# Reading a minibinder interface on a Nitrospinaceae cyclic nucleotide-binding protein

The binder covers a long helical stretch of its target, a cyclic nucleotide-binding domain-containing protein from Nitrospinaceae. That surface is a hydrophobic stripe edged with charged residues, with loops alongside. The binder has 72 residues and lays two helices against it.

Target: MTKQERLKLMSEVPFFQDLDDLKRDQLADSEDYFQSFKEGEYIICQGETETPIYILLKGKAIVTRNQNPNSELAKLKYGSVFGSVSLAESALRQTNVVAQNEVLVFRIEEDLIESFDEKTNKIFNRLRRQVLVERLERLTLIIADLKSEIELLTTEDGDETTEFDWDF

Starting binder: MSELEEYLKIIDRLERELIELKERLYRRGLDPRSTRRYYGVDFKTKFELIEFLFDEAEELKREVKEMIKEEE

Computed backbone of the complex, before any changes:
């Protein structure tokens, strides 16, 4: 993949748009920050203690958990941001992130973070908040769906047309 | 009140909702070991999902608290 192709993929992601042109160009120059995954590969494994922050640049991924791997908890697409938001080392990943097709990500790890100047750190902290917001929104939606499902399955109002049979 | 502190309040509310869902299942005589089925539903998986969501909420709360400390 050429530098110009990397720049195109970065071009509509707010984190990269907020960087000045020289900083963005420097990031696009280093292939080490870009990582590809094939369909079905795990980008994040449940149980990992610390992960990079990832920005999805190409393809689609899903969030799953090992207890029910065929049930997606979220879909990730171009511009999605995911991974560890805390700088503390003990963040334990509760979920997997799995590539659904050919995926390219930009990877932000400790050595890159340490190189950020003050302006870039402010932009990065907004990115960390975006990850936090997206995780909170997903949690809220999943809980709301679960609440609706359990209320329907356990309400006496539904029993007028349906009889529940308990296996003991 | 900061944005991060508002997120803590939302997380606490979500945790309370998860507790209430678990209690609703118990009131119907269901528990984590139940193999009860009606119309193909396996309530064991609902308990497992509730526990997972609570664990995720706790981890998210911990990370928000760390971000608050970093910004103070």
């Amino acid at each position: 993949m050429t530098k110009q192709e990397r720049l195109k993929l970065m071009s509509e992601v707010p984190f990269f748009q907020d960087l000045d042109d020289l900083k963005r160009d420097q990031l696009a120059d280093s292939e080490d920050y870009f990582q590809s995954f094939k369909e079905g590969e795990y980008i994040i494994c449940q149980g990992e203690t610390e992960t990079p922050i990832y920005i999805l640049l190409k393809g689609k991924a899903i969030v799953t958990r090992n207890q029910n791997p065929n049930s997606e908890l979220a879909k990730l697409k171009y511009g999605s941001v995911f991974g560890s938001v805390s700088l503390a080392e003990s963040a334990l990943r509760q979920t997997n992130v799995v590539a659904q097709n050919e995926v390219l990500v930009f990877r932000i790890e400790e050595d890159l973070i340490e190189s950020f100047d003050e302006k870039t750190n402010k932009i990065f902290n907004r990115l960390r908040r975006q990850v936090l917001v997206e995780r909170l929104e997903r949690l809220t939606l999943i809980i709301a769906d679960l609440k609706s499902e359990i209320e329907l399955l356990t309400t006496e109002d539904g029993d007028e047309t349906t009889e529940f049979d308990w296996d003991f | 009140m900061s944005e991060l502190e508002e997120y803590l309040k939302i997380i606490d509310r979500l945790e309370r909702e998860l507790i209430e869902l678990k209690e609703r299942l118990y009131r119907r005589g269901l528990d984590p070991r139940s193999t009860r089925r009606y119309y193909g539903v396996d309530f064991k998986t609902k308990f497992e999902l509730i526990e997972f969501l609570f664990d995720e909420a706790e981890e998210l709360k911990r990370e928000v608290k760390e971000m608050i400390k970093e910004e103070e």

All structures and binding effects here come from computation, not experiment. Each round makes two swaps in the working design, the best so far, which carries on unchanged unless beaten. Swapped residues are always the binder's, and the partners they touch are the target's.

## Helix 2 and the target's loops

Round 1 tries E66R and E70L. E66 rests on A88, while E70 hydrogen-bonds to the L87 backbone and salt-bridges R128. The variant shows poorer predicted binding. The pose shifts, L70 only grazes the target, and R66 pairs with E110 but sits near R128. Losing an acid and adding a positive charge beside that arginine is probably unfavorable.

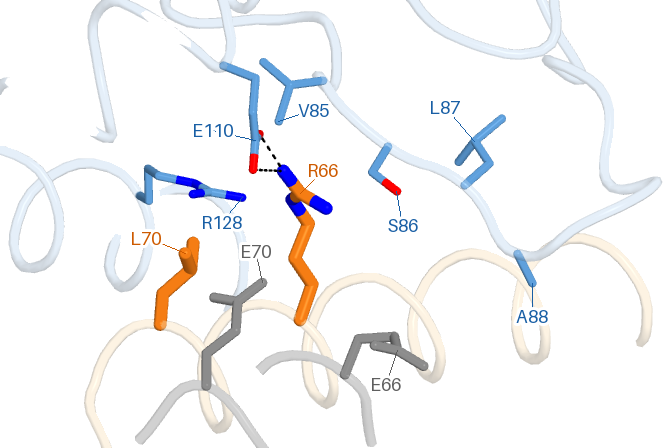
E66R and E70L near target V85, S86, E110 and R128, with old side chains gray, new ones orange and target residues blue. Throughout, dashed lines are the polar contacts of just the one model drawn; the description keeps to bonds found in a majority of the models.

Round 2 brings Y39V and E63S. Y39 has no steady partner, whereas E63 hydrogen-bonds to the V85 and S86 backbone and pairs with R135. Together the swaps tend to leave modelled binding alone. V39 stays free and S63 hardly reaches the target, so the glutamate's polar contacts look dispensable.

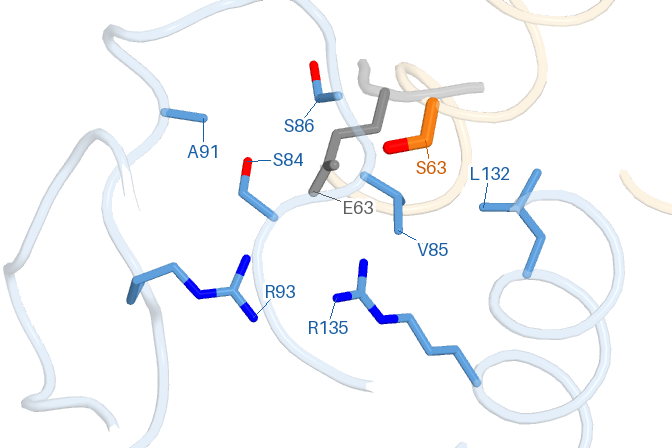
E63S with target V85, S86, L132 and R135.

Round 3 tests L25P and E59D. L25 lies against I150, and E59 hydrogen-bonds to the L92 backbone. One would expect this variant to bind about as tightly as the working design. P25 loses its contact, but D59 gains a salt bridge to R135, which may compensate.

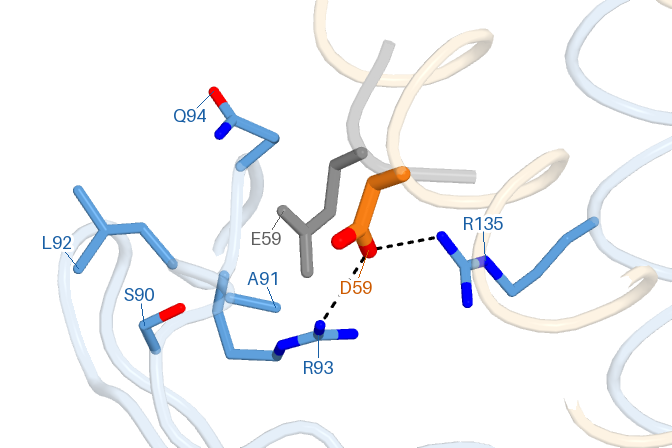
E59D with target L92, R93 and R135.

Round 4 combines L49K, at a leucine touching L146, with E70T, at the acid paired with R128. The predicted result is a looser binder. K49 still touches L146, while T70 holds nothing. Either a charge on the hydrophobic stripe or the lost salt bridge could be responsible.

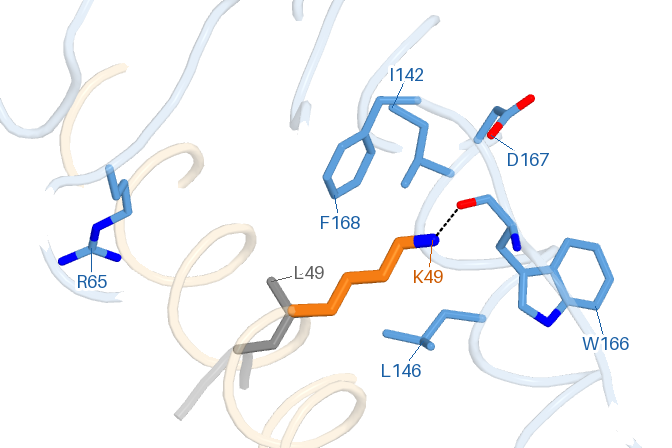
L49K with target I142 and L146.

Round 5 makes K46Y and F52Y. K46 salt-bridges E149, and F52 sits against R65, L73, Q94 and T95. The variant shows unchanged predicted binding. Y46 trades the salt bridge for a hydrogen bond and wider packing, and Y52 keeps the same neighbors, suggesting either ring fits.

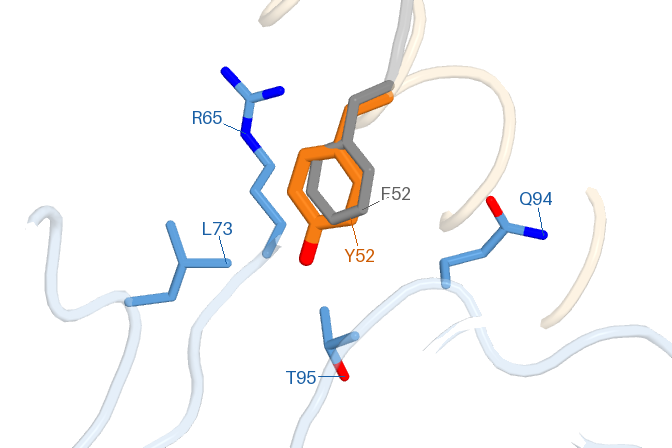
F52Y with target R65, L73, Q94 and T95.

## The hydrophobic stripe and its borders

Round 6 introduces L14P and L18M. Both leucines contact I143, and L14 also covers L139 and T140. This pair makes modelled binding far worse. Neither new residue keeps a steady contact, and the pose moves. Proline lacks the backbone NH a helix needs, so distortion of helix 1 is plausible, though L18M may contribute.

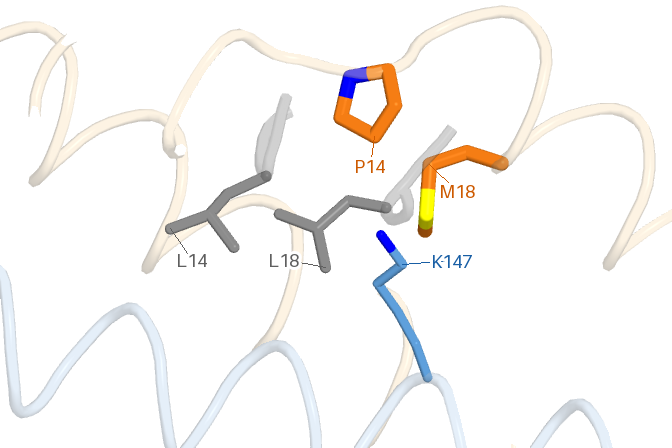
L14P and L18M near target K147, with the old binder laid onto the new pose.

Round 7 tries L60M and M67D. L60 lies on L132, R135 and L136, and M67 on V85, R128 and L132. One would expect weaker binding from this variant. M60 keeps the same partners, while D67 exchanges its packing for a salt bridge to R128. That suggests, without isolating it, that position 67 prefers a hydrophobic side chain.

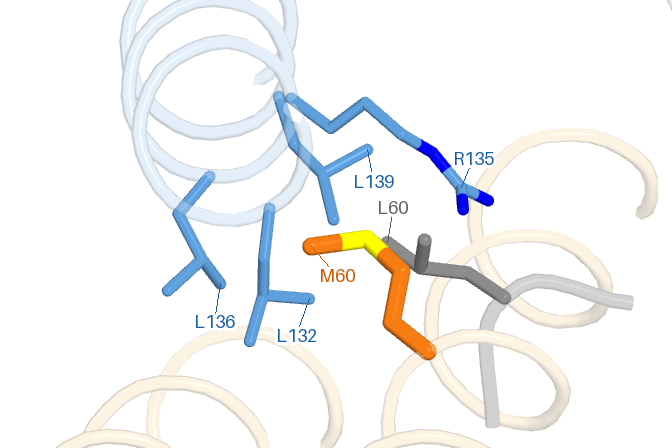
L60M with target L132, R135, L136 and L139.

Round 8 pairs E20A, at a residue with no steady partner, with E63L, at the acid contacting V85, S86 and R135. The prediction is a tighter binder, so both swaps enter the working design. A20 remains free, while L63 nestles against V85, S86 and L132, and binder E59 now bridges R93 and R135. Since serine at 63 made little difference, the likely gain is added hydrophobic packing, although E20A is never tested separately.

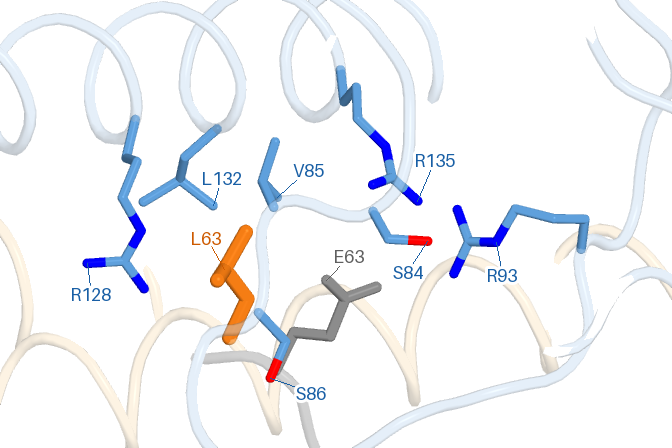
E63L with target V85, S86, L132 and R135.

## The flanks of the interface

Round 9 tests L4D and V41I, where L4 touches R129 and V41 touches L153. The variant shows much the same predicted binding. I41 keeps its partner, and D4 salt-bridges R129 as binder E3 lets go, apparently one bridge replacing another.

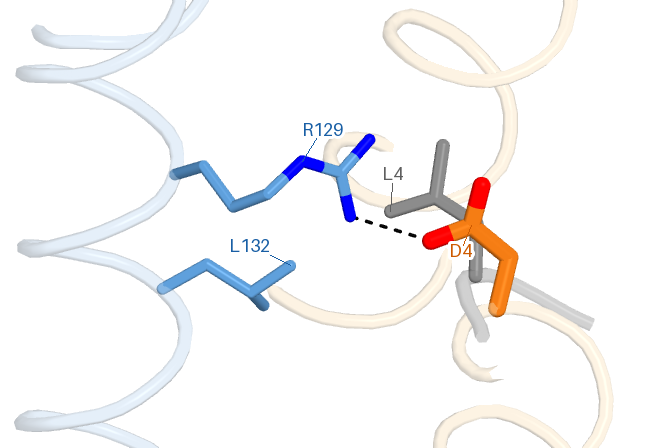
L4D with target R129 and L132.

Round 10 brings F52E and E70Q. F52 covers R65, L73 and T95, and E70 pairs with R128. Modelled binding falls sharply. E52 salt-bridges R65 but abandons L73 and T95, while Q70 keeps only a hydrogen bond to R128. Losing the ring could be costly, but every variant replacing E70 has also fared worse, so the blame cannot be divided.

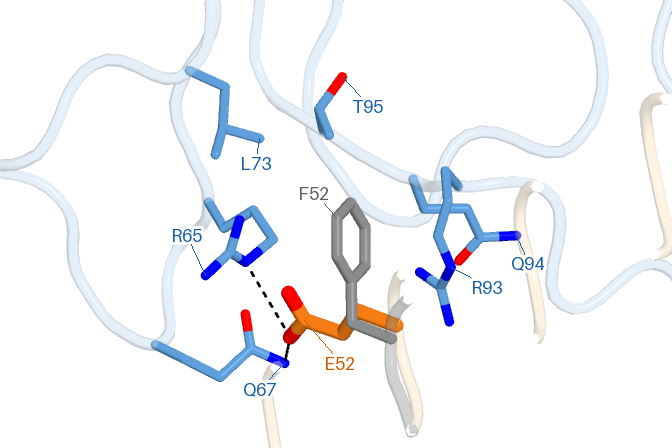
F52E with target R65, L73 and T95.

Round 11 makes E3A and E17D. E3 salt-bridges R129, and E17 only brushes I143 and D167. One would expect binding as tight as the working design's. A3 loses the bridge and D17 remains marginal, so that salt bridge seems to contribute little.

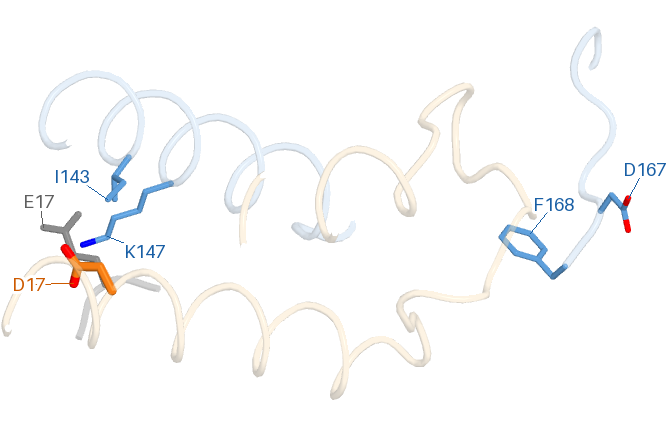
E17D with target I143, K147 and D167.

Round 12 tries E3K, again at the partner of R129, and L63R, at the leucine against V85, S86 and L132. The predicted result is a much looser binder. The pose shifts, K3 has no steady contact, and R63 lands near R135. Repulsion there is a reasonable suspect, though a lysine at 3 may also be unwelcome near R129.

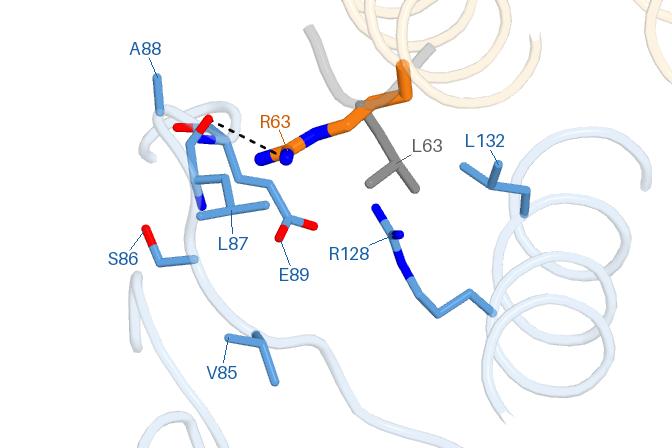
L63R with target V85, S86, L87 and L132.

Round 13 combines Y7H and F43D. Y7 spans L132, V133 and L136, and F43 touches L153 and T154. The variant shows no real change in predicted binding. H7 retains only L136, and D43 loses contact. Binder Y39 picks up L153 and E156, perhaps offsetting some of the loss.

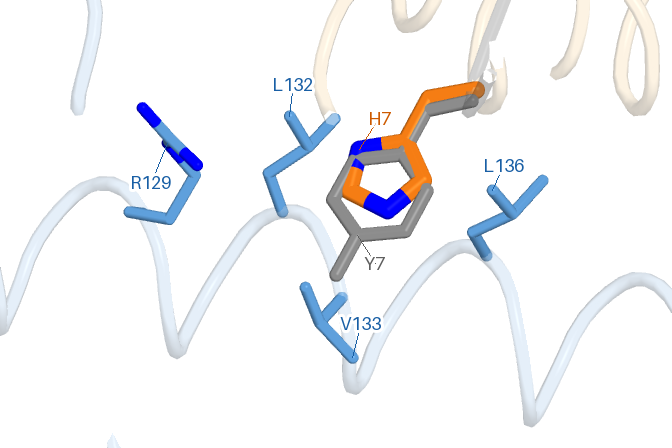
Y7H with target L132, V133 and L136.

## Packing along the target helix

Round 14 tests L21M and F43W. L21 meets L146, K147 and I150, and F43 meets L153 and T154. These swaps tend to leave modelled binding where it is. M21 additionally reaches I143 and W43 keeps the same partners, so extra size seems to buy little here.

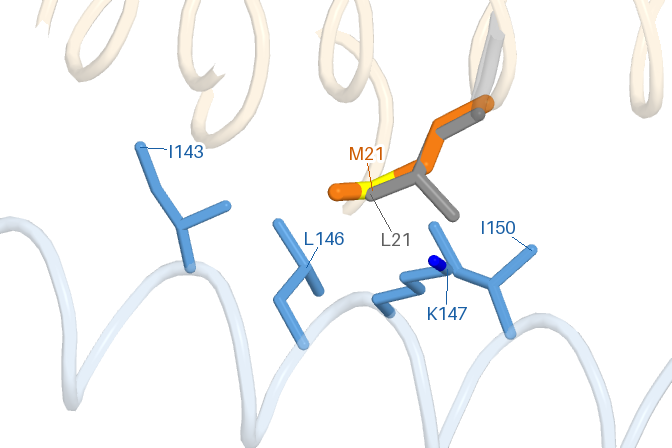
L21M with target I143, L146, K147 and I150.

Round 15 makes K46L, at the lysine paired with E149, and F52Y, at the ring on R65, L73 and T95. One would expect equally tight binding. L46 moves onto I150 and Y52 preserves the ring's contacts. As in round 5, the E149 salt bridge appears replaceable.

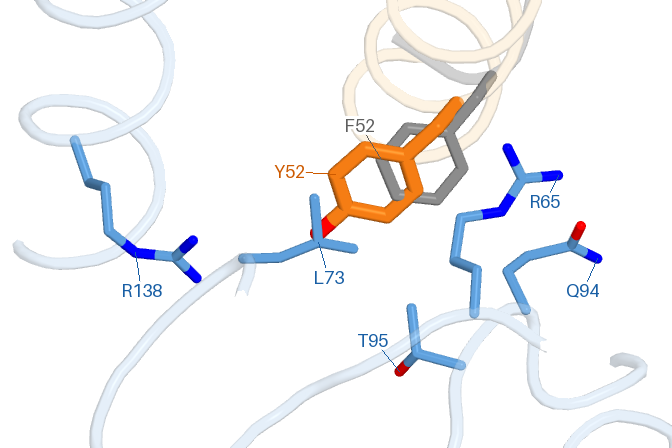
F52Y with target R65, L73 and T95.

Round 16 brings L49F and M67L. L49 touches L146, and M67 touches R128 and L132. The prediction is a tighter binder, and both swaps join the working design. F49 covers I142 as well as L146, while L67 lies along N125, R128 and R129. Better nonpolar packing may explain it, consistent with the poorer variants carrying charges at these positions, but neither swap can claim the credit alone.

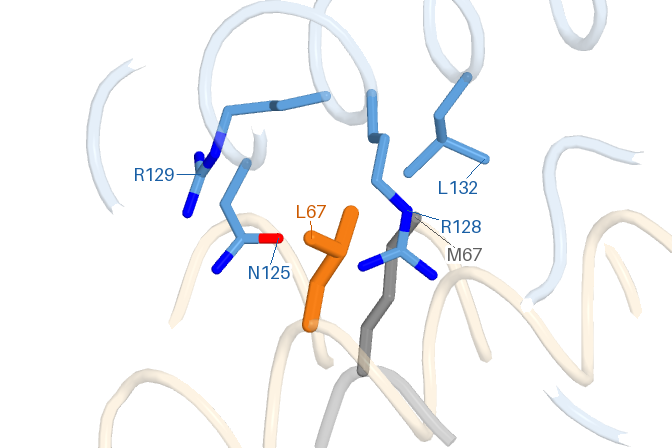
M67L with target N125, R128, R129 and L132.

Round 17 tries L14N and F52Y. L14 rests on L139, T140 and I143, and F52 on R65, L73, Q94 and T95. The variant shows unchanged predicted binding. N14 hydrogen-bonds to T140 and still touches I143, while Y52 keeps its neighbors. Position 14 thus seems to accept a polar residue, so round 6 probably reflects proline or L18M more than the missing leucine.

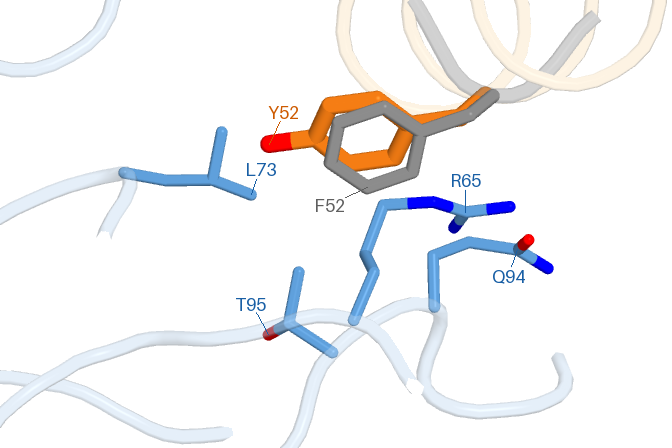
F52Y with target R65, L73, Q94 and T95.

## What this surface asks of a binder

The best design comes from round 16. It carries E20A, L49F, E63L and M67L and is predicted to bind better than the start, with a confidently modelled interface.

Final binder: MSELEEYLKIIDRLERELIALKERLYRRGLDPRSTRRYYGVDFKTKFEFIEFLFDEAEELKRLVKELIKEEE

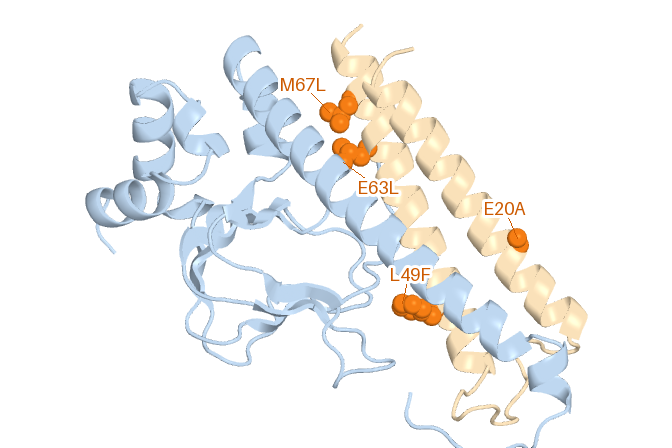
The final complex, with the target pale blue, the binder pale orange and side chains that differ from the start as orange spheres.

The predictions favor hydrophobic coverage of the target's stripe from L132 to I150. Binder L14, L18 and L21 supply it from helix 1, and F49, L53 and L60 from helix 2. They also favor leucine at binder 63, between target V85 and L132, leucine at 67 against target R128 and R129, and either phenylalanine or tyrosine at 52, beside target R65 and L73.

Binder E66 and E70 look worth keeping, although their evidence comes only from paired swaps. In the final model, E66 pairs with target R128, and E70 hydrogen-bonds to target N121 and N125. Binder positions 4, 7, 43 and 46 appear more forgiving.

The predictions argue against proline at binder 14, charges at 49, 52 or 67, and arginine at 63 or 66, near the target's own arginines. On this surface, a new salt bridge does not reliably make up for lost packing.